User: How can a small protein grip an exposed stretch of β-sheet, where greasy side chains lie among charged ones and backbone groups need hydrogen-bond partners? The target is acyl-coenzyme A thioesterase THEM5-like, from Boreoeutheria.

Target: MERLGFEYVIFHNDSEKKCVCLFQPGPLLEGLPGIIHGGALGTMIDTTFFTTAYNSANAVFTGTMTIKFKSPVTLGTVVWLEAQITGMEGRKVYLSCEAQSSDRTTTFAEASAIFFQMK

Starting minibinder: SRDQEELILLLLVEDPAERRRRARRLRRRGVDVREFARRAREAKEAYERAQRRGTFPPPPRRPPPGEWPPVQVRVPAAVLDDLER

The predicted pose of the binder on its target:
């Protein structure tokens, strides 16, 4: 049925090496009652990292990803994710991401990642 | 920008009447909602083509004019249909 799972939009800024994702979790992503499963948020963090790494640096291979969960996401909440490249070293591309409420008053998660460029 | 954030949020509004009301407000401020929706559809269709082929979406060769082009859109097509009218 419509709108039951992952619905999202991702926008990219090439000069800032940054993506913004707005994610609207559907009810199939519920973990604990009324709360979105942490793995679903993790999937959107990874998707936002990949989109940033791919579009800004031609990096497609996930090396590592670390997620610090700060607050639960309640069902029906739109999540604002911002990811950006924070540095590059050889083929390694370093990224950070913050997942927040759409008004940016609550932080749900903070994350970092290393991706590798194709070469 | 503030208008960019409102446009992005518009894609997530489920109620068609509310979506139309917000779109009218943006149009009165001079925002080109139809063009935004067309670009969102292009991104949606490019991603769907890549998925059918088992490949990555094509990388953008050059960003379009404007600061924040959509690169992946996963919302029902009816949302975009409404906004393109």
């Amino acid at each position: 049925m419509e709108r039951l799972g992952f619905e999202y939009v991702i926008f990219h800024n090439d000069s800032e090496k940054k993506c913004v994702c707005l994610f609207q979790p559907g009810p199939l992503l519920e973990g604990l009652p009324g709360i979105i499963h942490g793995g679903a948020l993790g999937t959107m963090i990874d998707t936002t990292f990949f989109t940033t790494a791919y579009n800004s640096a031609n990096a497609v291979f996930t090396g590592t990803m670390t997620i610090k969960f700060k607050s639960p996401v309640t069902l029906g909440t739109v999540v604002w994710l911002e990811a950006q490249i924070t540095g590059m070293e050889g083929r390694k591309v370093y990224l950070s991401c913050e997942a927040q409420s759409s008004d940016r008053t609550t932080t749900f998660a903070e994350a970092s990642a290393i991706f590798f460029q194709m070469k | 920008s503030r208008d960019q954030e409102e446009l992005i949020l518009l894609l997530l509004v489920e109620d068609p009447a509310e979506r139309r009301r917000r779109a009218r407000r943006l149009r009165r401020r001079g925002v080109d909602v139809r063009e935004f929706a067309r670009r969102a559809r292009e991104a949606k269709e490019a991603y769907e083509r890549a998925q059918r082929r088992g490949t990555f979406p094509p990388p953008p060769r050059r960003p379009p004019p404007g600061e924040w082009p959509p690169v992946q859109v996963r919302v029902p097509a009816a949302v975009l249909d409404d906004l393109e009218r």

Model: The binder pairs a strand with the target's Tyr8, Ile10 and His12, and lays a helix over the target's Val9, Phe11 and Leu22. All structures and outcomes here are computed rather than measured, with each effect judged by comparing predicted interfaces. Every design mutates the template, meaning the best binder so far.

User: What does W68K do?

Model: It scores far below the template. The binder's Trp68, in a loop, rests against the target's Phe11, His12, Asn13, Lys18, Cys19 and Val20. With lysine, the binder cannot be placed reliably. A charge probably suits this partly nonpolar patch poorly.

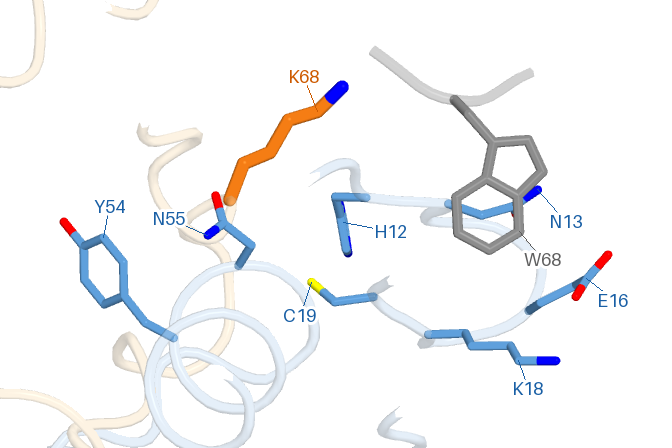
W68K overlaid on the earlier pose near target His12, Asn13 and Lys18, with the old side chain gray, the new one orange and target residues blue. In every panel, a dashed line is a polar contact in that particular model; the text goes by what most predictions agree on, which may be fewer bonds.

User: And L11Q+E14Q?

Model: The pair underperforms in silico. On the binder's first helix, Gln11 touches target Val9 as leucine did. In the following loop, Gln14 keeps glutamate's contact with target Arg3 and its hydrogen bond to target Gln24. A polar amide against valine may be the cost, though the mutations aren't separated.

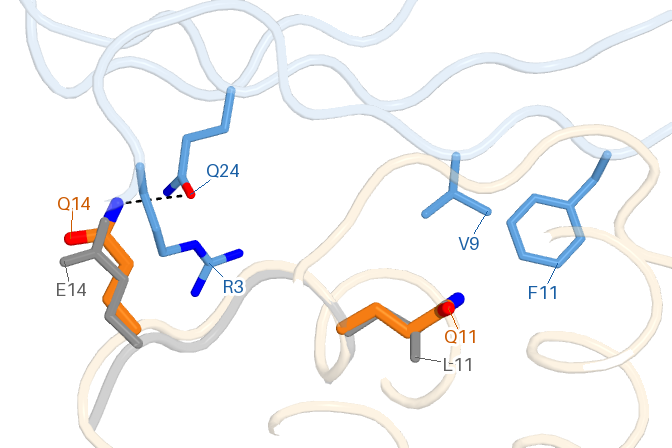
L11Q+E14Q beside target Arg3, Val9, Phe11 and Gln24.

User: What about E14R?

Model: This is a better predicted binder and becomes the template. Binder Arg14 gives up the hydrogen bond to target Gln24, but lies against that residue and forms a salt bridge with target Glu7. The new charge pair seems to outweigh the repulsion from target Arg3 nearby.

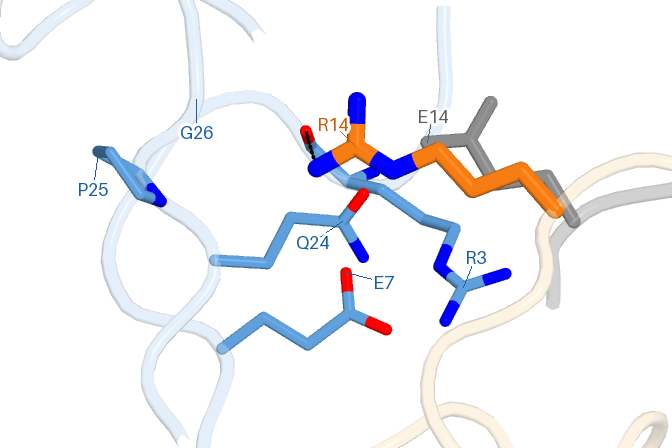
E14R with target Arg3, Glu7 and Gln24.

User: How does P58Q+P70K+V79L fare?

Model: It underperforms badly in silico. The binder's Pro58 and Val79 only graze target Tyr54 and Arg3, respectively, whereas its strand residue Pro70 sits on target Phe11. No trustworthy arrangement emerges for the mutant. Losing that ring contact or the prolines' rigidity could be responsible.

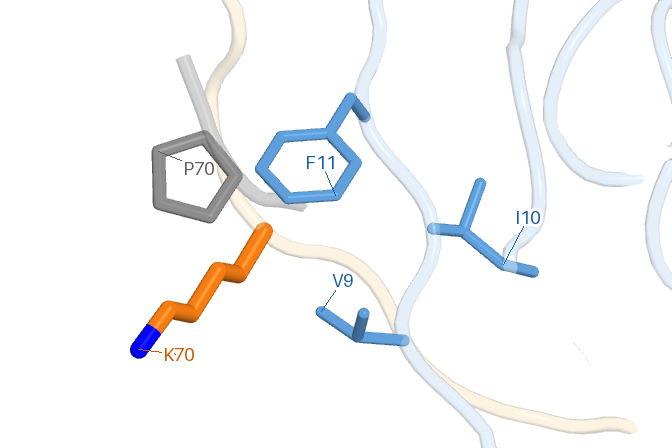
P70K near target Val9, Ile10 and Phe11.

User: What happens with L11W?

Model: The design scores below the template. Binder Leu11 touches target Val9 and Phe11, and tryptophan also reaches target Leu22. Other contacts shift: binder Leu9 leaves that same Leu22 for target Trp80, which binder Glu5 no longer touches. The bulky ring may disturb how the helix sits.

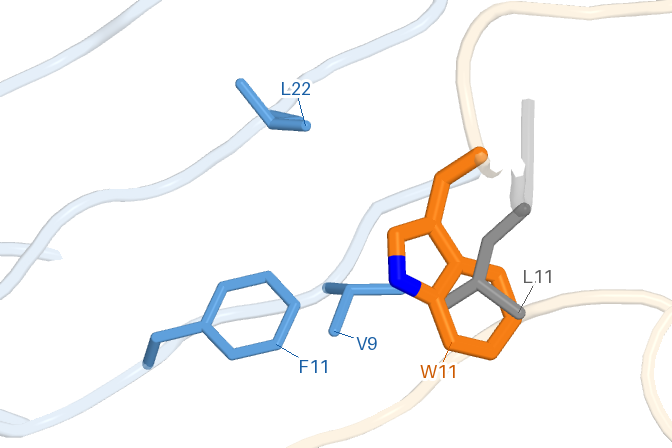
L11W with target Val9, Phe11 and Leu22.

User: And F56R+P69Y?

Model: It outperforms the template by a wide margin in silico, and both mutations carry forward. On the binder's strand, Tyr69 keeps proline's backbone hydrogen bond with target His12 and adds packing and hydrogen bonds to target His12 and Asp14. In the binder's loop, Phe56 lies against target Phe50 and Tyr54, while Arg56 only brushes the latter. Tyrosine's ring and hydroxyl offer a plausible explanation, but neither mutation is tested alone.

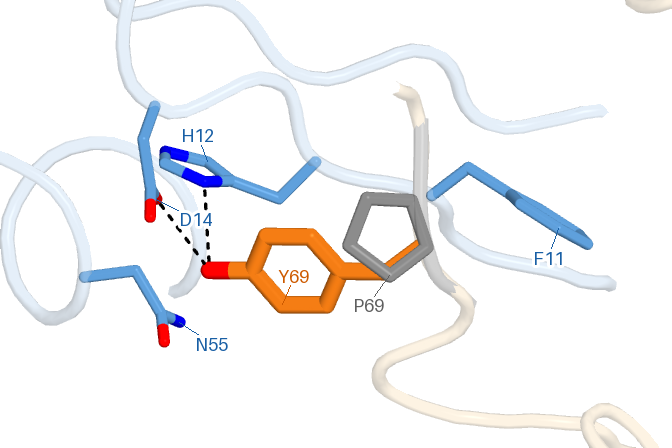
P69Y beside target Phe11, His12 and Asp14.

User: What does W68L do?

Model: It scores about level with the template, which stays. Leucine loses tryptophan's reach to target Lys18 and Cys19 but still covers target Phe11, His12, Asn13 and Val20. Together with the lysine result, this suggests that nonpolar character matters more here than size.

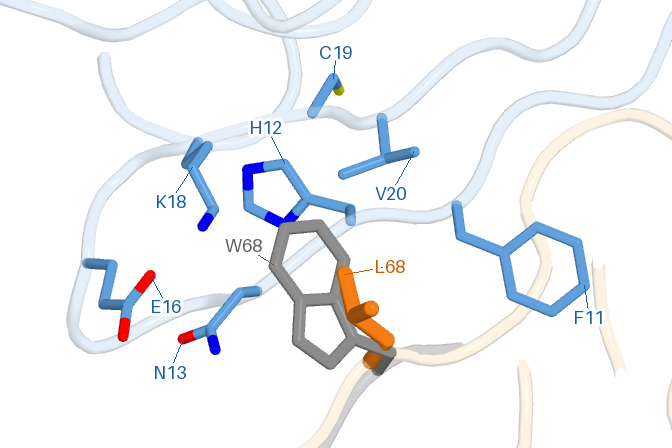
W68L among target Phe11, His12, Asn13, Lys18 and Val20.

User: What about I8M+L12M+W68L?

Model: This combination scores above the template and replaces it. On the binder's helix, Met8 keeps isoleucine's contact with target Phe11 and trades target Leu22 for Val20 and Trp80. Binder Met12 stays on target Val9 and Leu22, exchanging target Glu7 for Tyr8 and Val78. Binder Leu68 sits as in the previous design. Since W68L alone is neutral, the flexible methionines may fit the sheet better, though their shares are unknown.

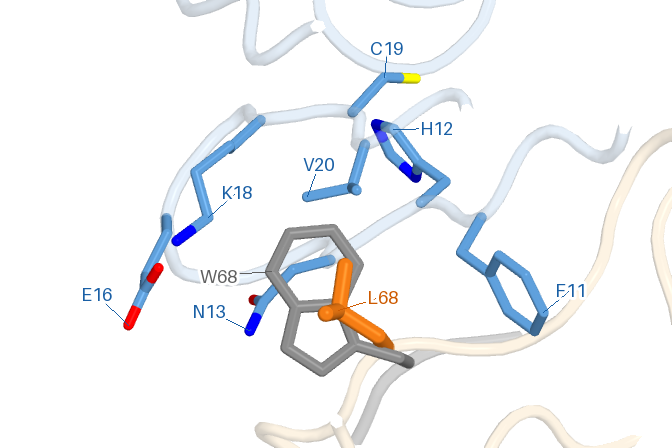
W68L, within the triple mutant, near target Phe11, His12, Asn13 and Val20.

User: How does R56W+V73F compare?

Model: It is a far poorer predicted binder. Binder Arg56 now touches target Phe50 and Tyr54 in the template, and tryptophan does the same. On the binder's strand, Phe73 meets target Val9 just as valine does. A salt bridge from binder Lys44 to target Glu2 disappears, but the contacts don't readily explain so large a drop.

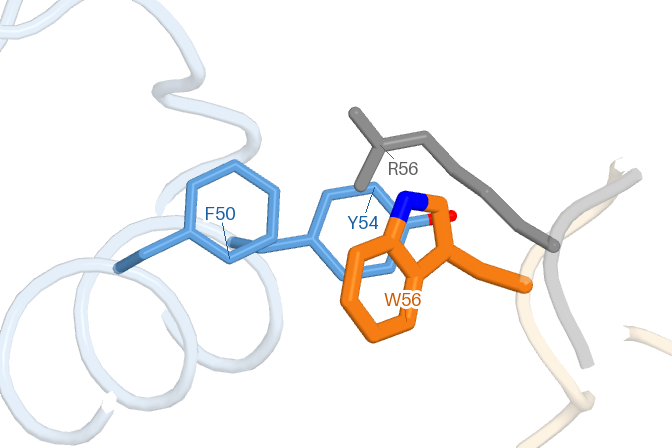
R56W beside target Phe50 and Tyr54.

User: What does L11W do on the current template?

Model: It again underperforms in silico. Leucine and tryptophan both touch only target Val9, so the larger ring finds no new partner. Contacts gained elsewhere, such as binder Met12 with target Phe23, leave the decline unexplained.

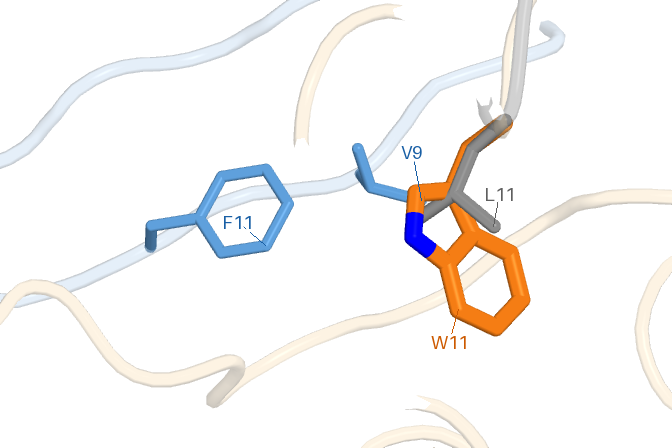
L11W near target Val9 and Phe11.

User: And P63Y+V75Y?

Model: That design scores far below the template. Both original loop residues merely skim the target. Binder Tyr63 now hydrogen-bonds to target His12 and touches Asp14, while binder Tyr75 lies against target Glu7 and Tyr8. However, binder Met12 loses target Tyr8 and Val9, so the added rings may come at the expense of central packing.

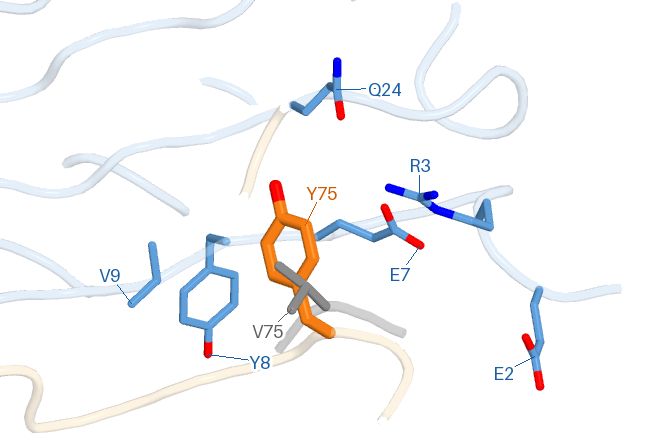
V75Y with target Glu2, Glu7, Tyr8 and Val9.

User: What about Q72R?

Model: The prediction is essentially unchanged, and the template keeps glutamine. In this strand position, either residue hydrogen-bonds to target Tyr8, rests on target Tyr8 and Ile10, and pairs with the latter's backbone. Both long polar side chains appear able to do the job.

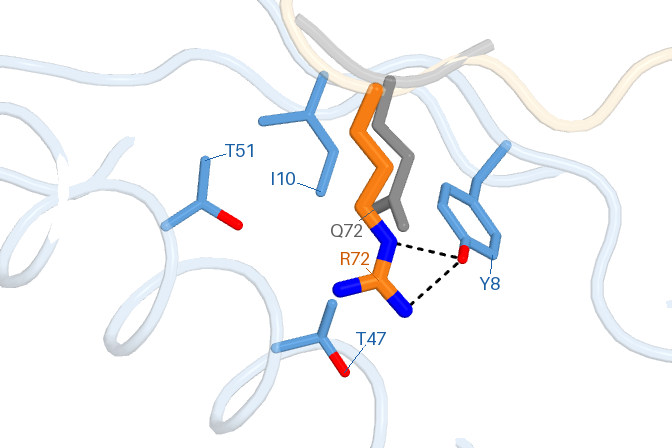
Q72R beside target Tyr8, Ile10, Thr47 and Thr51.

User: And V75L?

Model: It scores on a par with the template and isn't kept. Leucine turns valine's glancing contacts with target Glu7 and Val9 into closer packing. Meanwhile, binder Met12 shifts from target Tyr8 and Val9 toward Glu7, Phe23 and Gln24, so gains and losses may cancel.

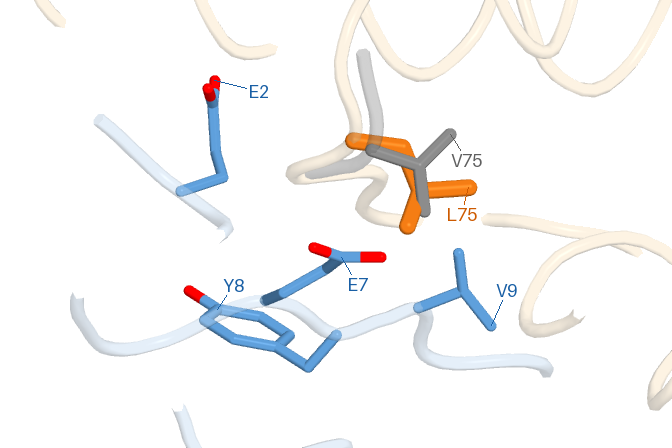
V75L near target Glu7, Tyr8 and Val9.

User: How does L68Y+Q72P+P76A fare?

Model: It is a much poorer predicted binder. Binder Tyr68 has the same partners as leucine. Binder Pro72 retains a backbone hydrogen bond with target Ile10 but loses the hydrogen bond to target Tyr8, and binder Ala76 has only a faint version of proline's contact with target Arg3. Proline lacks a backbone NH and often distorts strands, which makes Q72P a reasonable but unproven suspect.

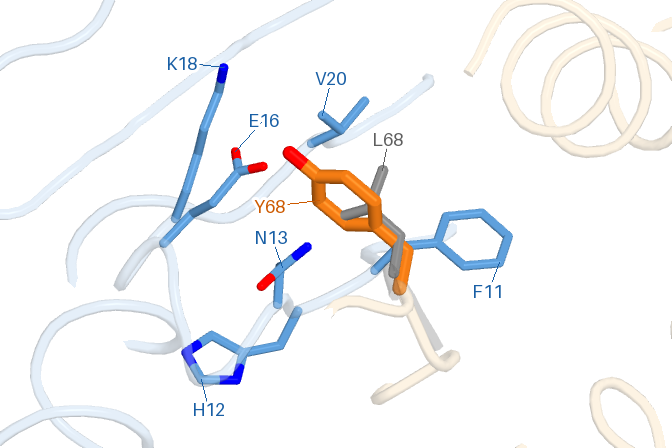
L68Y among target Phe11, His12, Asn13 and Val20.

User: What happens with E5L+L11K+F36V?

Model: It underperforms heavily in silico. Binder Leu5 still touches target Trp80 but cannot make glutamate's salt bridge to target Arg104. Binder Lys11 brings a charge to leucine's place beside target Val9. On the binder's third helix, Val36 loses phenylalanine's contact with target Phe11. Any of these could contribute.

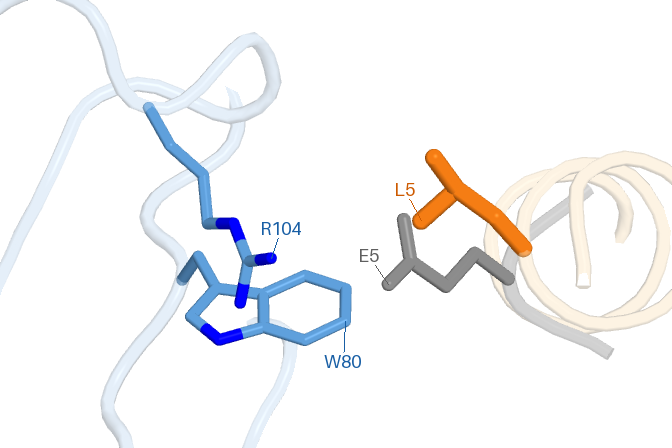
E5L with target Trp80 and Arg104.

User: And L11Q+Q72W?

Model: The pair scores far below the template. Binder Trp72 preserves glutamine's interactions and also reaches target Thr47, while binder Gln11 hardly meets target Val9, leucine's partner. Weaker nonpolar packing would fit the earlier design containing L11Q, although a cost from the tryptophan can't be excluded.

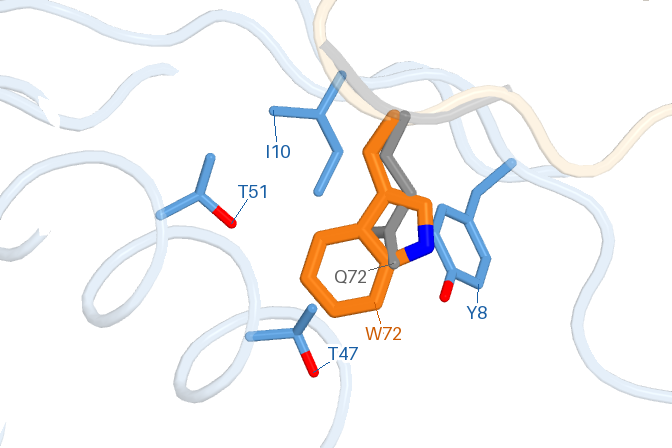
Q72W beside target Tyr8, Ile10 and Thr47.

User: Which design is best overall?

Model: The one carrying I8M+L12M+E14R+F56R+W68L+P69Y. It is a far better predicted binder than the start, and its interface is modelled with confidence.

Final sequence: SRDQEELMLLLMVRDPAERRRRARRLRRRGVDVREFARRAREAKEAYERAQRRGTRPPPPRRPPPGELYPVQVRVPAAVLDDLER

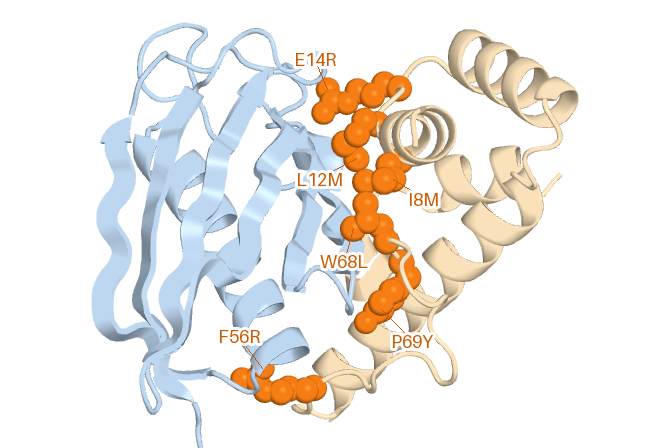
The final complex, with the target pale blue, the binder pale orange and side chains that differ from the start as orange spheres.

User: So what does this target want from a binder?

Model: The predictions favor a paired strand alongside a nonpolar helix face. Binder positions 69 to 74 supply backbone hydrogen bonds to target Tyr8, Ile10 and His12. Binder Tyr69 adds polar contacts with target His12 and Asp14, and position 72 accepts glutamine or arginine.

Over the target's Val9, Phe11, Val20, Leu22 and Trp80, the favored binder side chains are mostly medium-sized and nonpolar: methionine at 8 and 12, leucine at 9 and 11, and leucine or tryptophan at 68, supported by Phe36 and Pro70. Around that patch, the binder's Glu5, Arg14 and Lys44 pair with the target's Arg104, Glu7 and Glu2, respectively, though only Arg14 is tested alone.

The predictions argue against lysine at binder position 68 and tryptophan at 11. With less certainty, because the mutations come in groups, they also disfavor polar residues at 11, lysine at 70, proline at 72, and new aromatic rings at 63, 73 or 75, even where those rings add contacts.